Student: The target is a DUF2867 domain-containing protein: MAVEFPEGARLIRAALDRPDYQDAYAMELRPGMPRDPAAWTGVLRDAFPIAARRDGEVLMDVSTAGLDAWASIVVDDTYVILCSSVKTHAWRSRLYWGVVKRVHPFMARLMLARTHRNLDHAARKTG

The starting design is an 83-residue minibinder: NKEEEKRERIEKLIRPYRLIARLPKEAAKELREERGEEAEEGIKEIKEPLLAYADIFIKAMLDPDDEEGIEKALKAKDELKKV

Computed backbone of the complex, before any changes:
Amino acid sequence: MAVEFPEGARLIRAALDRPDYQDAYAMELRPGMPRDPAAWTGVLRDAFPIAARRDGEVLMDVSTAGLDAWASIVVDDTYVILCSSVKTHAWRSRLYWGVVKRVHPFMARLMLARTHRNLDHAARKTG
Amino acid sequence: NKEEEKRERIEKLIRPYRLIARLPKEAAKELREERGEEAEEGIKEIKEPLLAYADIFIKAMLDPDDEEGIEKALKAKDELKKV
């Protein structure tokens, strides 16, 4: 479900002042799911460096040539939330983002939904 | 109709990869017509990050139940390489 940046999204707010684009997608936690945001990074951790961690949030640097981009995972008592923040500086980065922007909401939701399903499955085998 | 439902699930799964391949191909065609040789540098700068982006989501689909989806996503990524 699309949401506004949660209060716990502190690292990503600090990473990029005055972004050109931001979004956040939330899913409800189920019983037994991990509350450590790092458990939710999945394959993203292999591809993107973790730039910072705090209780309830992990921040990943997803920047590429000419695009200043950050992602974070926030976990509170009820939700896991995948946050994105983007700033463009050059015409080439605006072009890149123009393409990616069309698929990003779907890809972000898909990534979160698959991680959620996998962790729900693992949690249910113990219950 | 179980075969139709499976095909539709796979199509939803791979559609973003097809868009990532198709949209830059169309934009590249227009950019080459407008800018000629200068276009190639811009296309290259967009293509490499898009390939990396696709790789992340192909890896996320290593769910054993999505083998056909992964194969089709790799085929779509190959089309992006041709841009």
């Amino acid at each position: 479900m699309a949401v506004e940046f949660p209060e716990g999204a502190r690292l990503i707010r600090a990473a990029l002042d005055r972004p050109d684009y931001q979004d956040a997608y939330a899913m409800e936690l189920r019983p037994g799911m991990p509350r450590d945001p790092a458990a939710w990074t999945g394959v993203l951790r292999d591809a993107f460096p973790i730039a910072a961690r705090r209780d309830g949030e992990v921040l990943m640097d997803v920047s590429t040539a000419g695009l200043d981009a950050w992602a974070s995972i926030v976990v509170d008592d009820t939700y896991v939330i995948l946050c994105s923040s983007v700033k463009t500086h050059a015409w080439r980065s605006r072009l890149y983002w123009g393409v990616v922007k069309r698929v990003h909401p779907f890809m972000a939701r898909l990534m979160l939904a698959r991680t959620h399903r996998n962790l729900d499955h693992a949690a249910r085998k113990t219950g | 109709n179980k075969e139709e439902e499976k095909r539709e699930r796979i199509e939803k799964l791979i559609r973003p990869y097809r868009l990532i391949a198709r949209l830059p191909k169309e934009a590249a065609k227009e950019l080459r017509e407008e800018r000629g040789e200068e276009a190639e540098e811009g296309i290259k700068e967009i293509k490499e990050p898009l390939l990396a982006y696709a790789d992340i989501f192909i890896k996320a689909m290593l769910d054993p139940d999505d083998e056909e989806g992964i194969e089709k996503a790799l085929k779509a990524k190959d089309e992006l390489k041709k841009v």

Where do they meet?

Tutor: Two binder helices cover a mostly helical, hydrophobic target surface that includes Leu95, Tyr96, Val99, Val103 and Met107. The target's Asp46 and Arg92 supply salt bridges. The structures, and each mutation's effect on binding, are computed rather than measured.

Student: Would threonine in place of the binder's Ile56 make binding worse or better?

Tutor: Worse, by prediction. Ile56, on the second helix, rests against target Ala47 and Phe48. The variant cannot be placed reliably, but threonine is probably too small and polar for that patch.

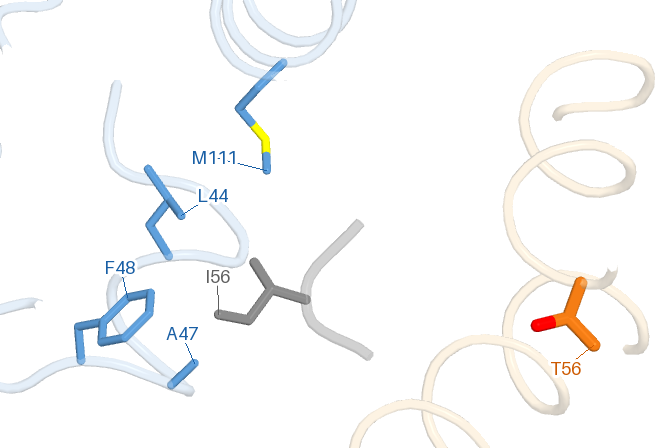
Threonine in place of Ile56, overlaid on the earlier pose, with the old side chain gray, the new orange, and target residues including Ala47 and Phe48 blue. Here and below, any dashes link polar atoms that lie close in one sampled model; the text goes by what most predictions agree on, which may be fewer bonds.

Student: Is binding better with tryptophan in place of Pro49, or not?

Tutor: It is predicted to be worse. This second-helix proline touches target Thr64 and Tyr96. Tryptophan may crowd them, though its contacts are uncertain.

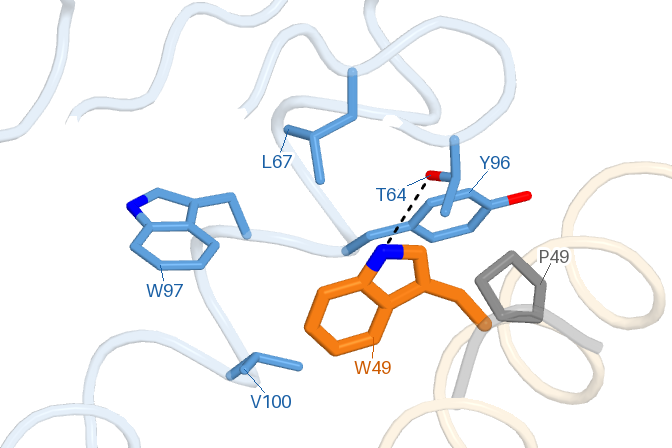
Tryptophan in place of Pro49, with target Thr64, Tyr96 and Trp97.

Student: Consider tryptophan in place of Glu41. Does binding drop?

Tutor: Yes, modelled binding drops. Glu41, on the second helix, only grazes target Arg92, and the variant has no dependable pose, so contacts leave this unexplained.

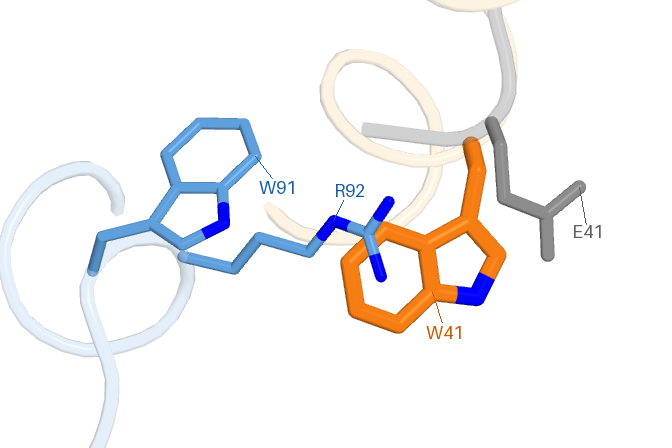
Tryptophan in place of Glu41, overlaid on the earlier pose near target Trp91 and Arg92.

Student: How does affinity change with glutamate in place of Lys59?

Tutor: Predicted affinity falls. From the second helix, Lys59 touches target Val43 and forms a salt bridge with target Asp46. The new arrangement is unclear, but reversing the charge plausibly turns attraction into repulsion.

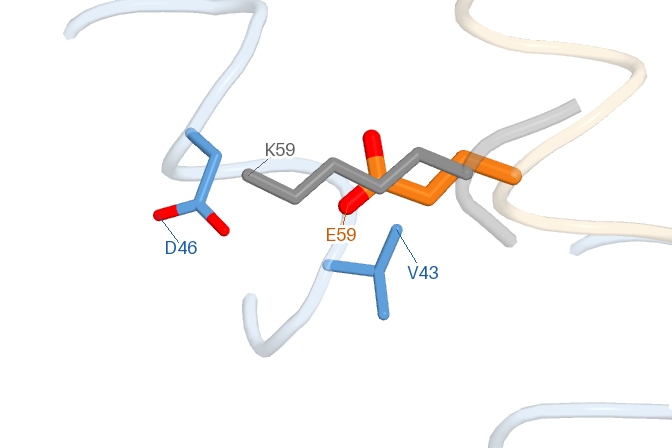
Glutamate in place of Lys59, with target Val43 and Asp46.

Student: Is glycine in place of Tyr53 beneficial?

Tutor: No, it is expected to be detrimental. Tyr53 reaches from the second helix to target Val100 and Met107. No trustworthy complex emerges with glycine, which offers no side chain for packing and may loosen the helix.

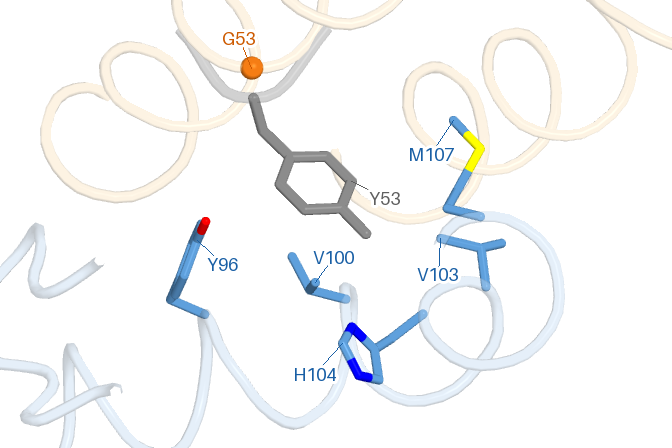
Glycine in place of Tyr53, with target Val100 and Met107.

Student: Would lysine in place of Ile46 weaken binding or strengthen it?

Tutor: Weaken it, the prediction says. Ile46, on the second helix, nestles against target Leu95 and Tyr96. Lysine's placement is unresolved, but its charge probably suits that greasy surface poorly.

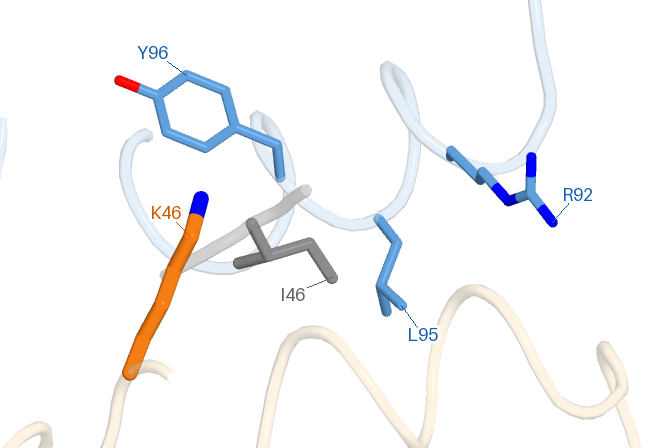
Lysine in place of Ile46, overlaid on the earlier pose near target Leu95 and Tyr96.

Student: Does asparagine in place of Asp63 improve binding, or not?

Tutor: No, computed binding worsens. This loop residue just brushes target Arg114. A weak charge attraction could be lost, but without a reliable pose that is a guess.

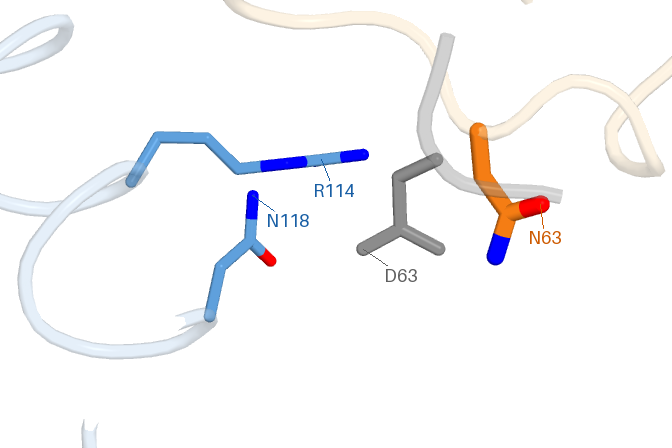
Asparagine in place of Asp63, with target Arg114 and Asn118.

Student: Take isoleucine in place of Tyr53. Does binding drop?

Tutor: Yes, it drops in the model, which leaves the complex uncertain. Isoleucine is hydrophobic, yet may lack the ring's reach toward target Val100 and Met107.

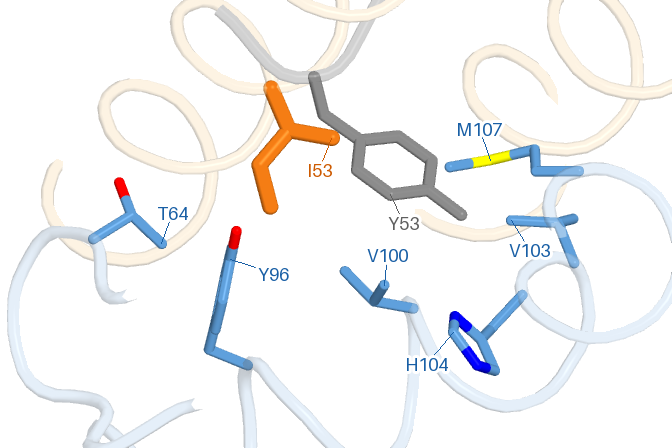
Isoleucine in place of Tyr53, with target Val100, Val103 and Met107.

Student: What happens to affinity with glutamine in place of Pro49?

Tutor: Predicted affinity falls. Proline's compact fit against target Thr64 and Tyr96 may matter in this design, but there are no dependable glutamine contacts to compare.

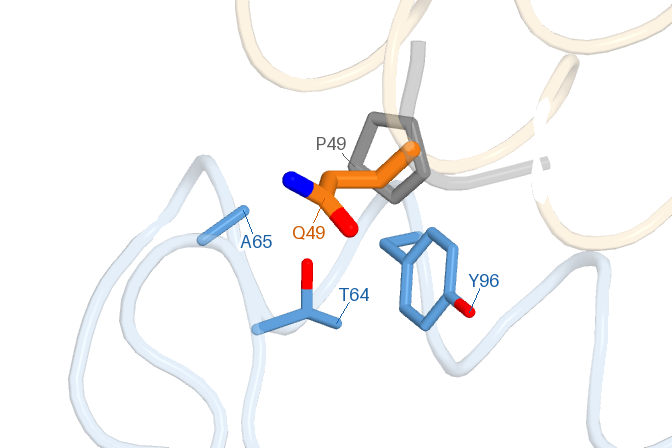
Glutamine in place of Pro49, with target Thr64, Ala65 and Tyr96.

Student: Does glutamate in place of Ile46 help engage the target?

Tutor: No, it is predicted to hurt, and the binder finds no convincing position. Since both charges fare worse here, hydrophobic contact with target Leu95 and Tyr96 seems to be what counts. The starting design remains the running best.

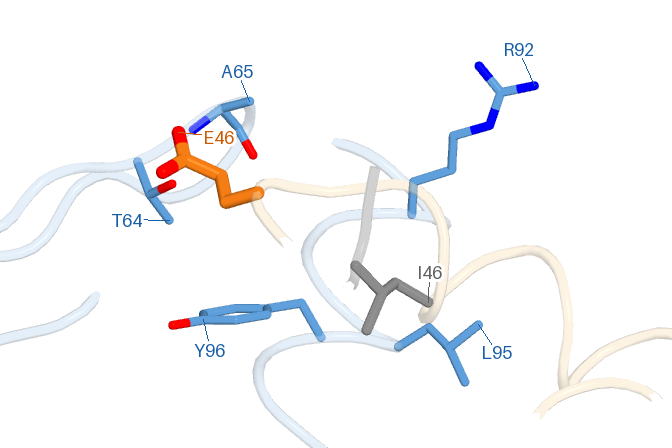
Glutamate in place of Ile46, overlaid on the earlier pose near target Arg92, Leu95 and Tyr96.

Student: Would valine in place of Met61 make binding worse or better?

Tutor: Better, as modelled. Met61, at the end of the second helix, hardly reaches target Arg114, whereas valine settles against target Leu110 and Met111. Its short, branched shape apparently suits that hydrophobic patch. This variant becomes the running best.

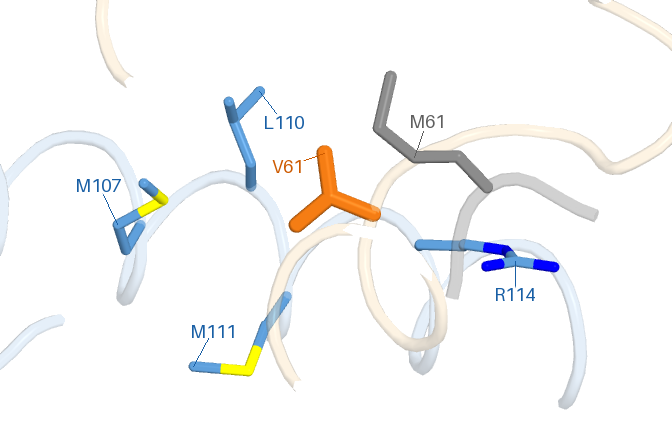
Valine in place of Met61, with the old binder overlaid on the new pose near target Leu110, Met111 and Arg114.

Student: Is binding better with glutamate in place of Val61, or not?

Tutor: It is predicted to be far worse, with no credible pose. A charge probably spoils valine's nonpolar fit against target Leu110 and Met111. Val61 stays.

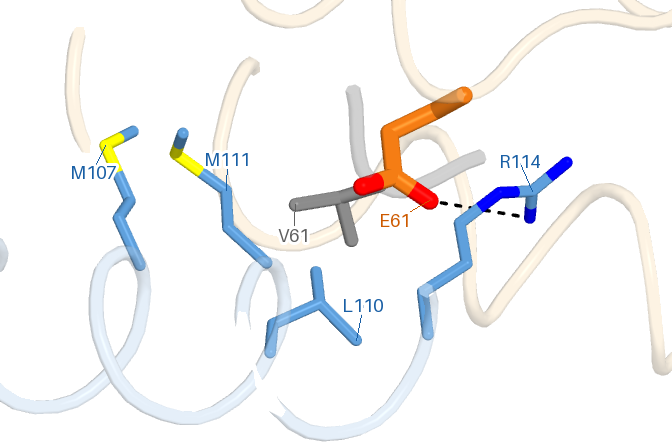
Glutamate in place of Val61, with target Leu110 and Met111.

Student: Judge methionine in place of Tyr53. Does binding drop?

Tutor: Yes, computed binding drops. In the running best, Tyr53 spans target Val100, Val103 and Met107, while methionine touches only Val100. Together with the glycine and isoleucine trials, this suggests that the broad ring matters, and Tyr53 remains.

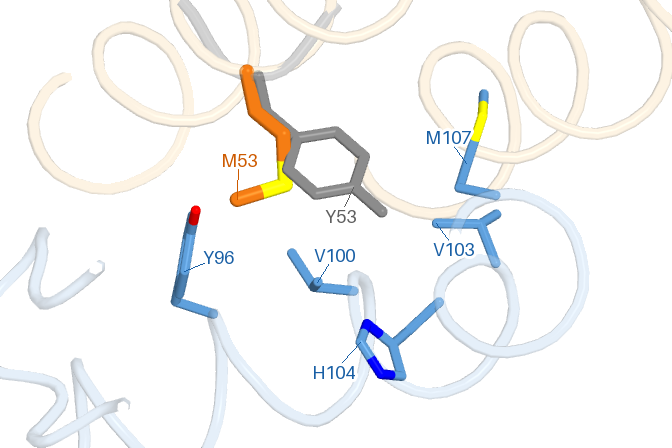
Methionine in place of Tyr53, with target Val100, Val103 and Met107.

Student: How does affinity respond to methionine in place of Phe57?

Tutor: Predicted affinity rises greatly. Both side chains meet target Met107 from the second helix. Elsewhere, binder Tyr53 loses its contact with that residue, and binder Arg35 approaches the like-charged target Arg94, so the contacts do not explain the gain. Flexible methionine might simply fit more comfortably. Met57 joins Val61 in the running best.

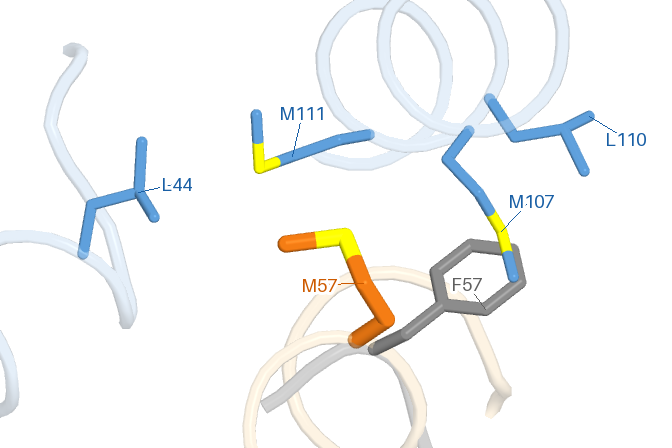
Methionine in place of Phe57, with target Leu44, Met107 and Met111.

Student: Can phenylalanine in place of Pro24 be called beneficial?

Tutor: Yes, it is predicted to be. This first-helix position switches from target Val99 to Leu95. Binder Ile20, Ala27 and Ile46 gain contacts with target Val99, Leu95 and Trp91, respectively. Binder Leu31 leaves target Leu95, and binder Arg35 withdraws from target Trp91 and Arg94. A larger hydrophobic face, a more regular helix or less repulsion could each contribute. Phe24 is carried forward.

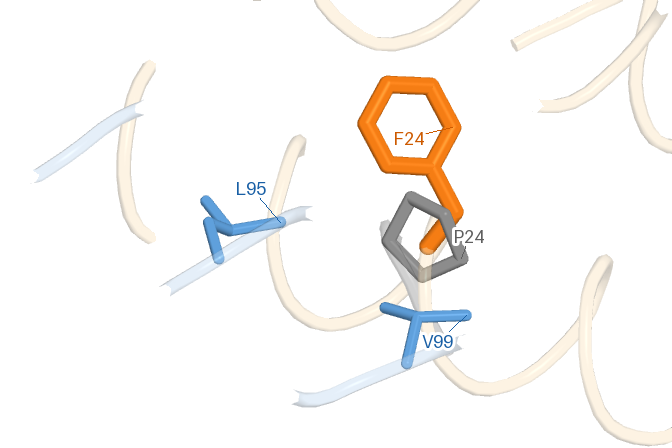
Phenylalanine in place of Pro24, with target Leu95 and Val99.

Student: Would lysine in place of Pro49 make binding worse or better?

Tutor: Neither, as predicted binding is about the same. Proline here touches target Ala65 and Tyr96. Lysine touches target Thr64 and Tyr96 and hydrogen-bonds to the Ala65 backbone. Binder Glu45 and Ile46 lose packing against target Arg92 and Trp91, respectively, perhaps cancelling any benefit. The running best keeps Pro49.

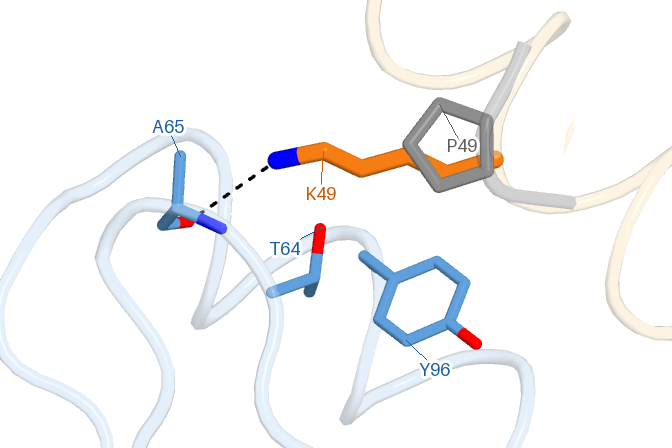
Lysine in place of Pro49, with target Thr64, Ala65 and Tyr96.

Student: Which design ranks highest overall?

Tutor: The one with Phe24, Met57 and Val61, which has a confidently modelled interface and is predicted to bind far better than the start: NKEEEKRERIEKLIRPYRLIARLFKEAAKELREERGEEAEEGIKEIKEPLLAYADIMIKAVLDPDDEEGIEKALKAKDELKKV

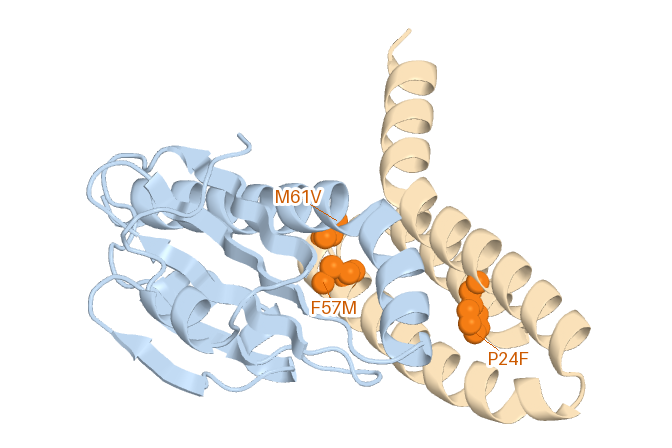
The final complex, with the target pale blue, the binder pale orange, and binder Phe24, Met57 and Val61 as orange spheres.

Student: So what does this target want from a binder?

Tutor: The predictions favor hydrophobic side chains shaped to each patch. On the first helix, Pro16, Leu19, Ile20 and Leu23 cover the area around target Val99 and Val103, with aromatic Phe24 against target Leu95. On the second, they favor nonpolar Ile46 against target Leu95 and Tyr96, the Tyr53 ring over target Val100 and Val103, and Ile56 beside target Ala47 and Phe48. Flexible Met57 suits target Met107, and compact Val61 suits target Leu110 and Met111.

They also favor keeping the binder's charged Glu41, Lys59 and Asp63. Binder position 49 tolerates lysine in the final design, although tryptophan and glutamine fare worse in the starting one. The predictions argue against a charge at binder position 46, an acid at 59 or 61, a small polar residue at 56, and losing the ring at 53.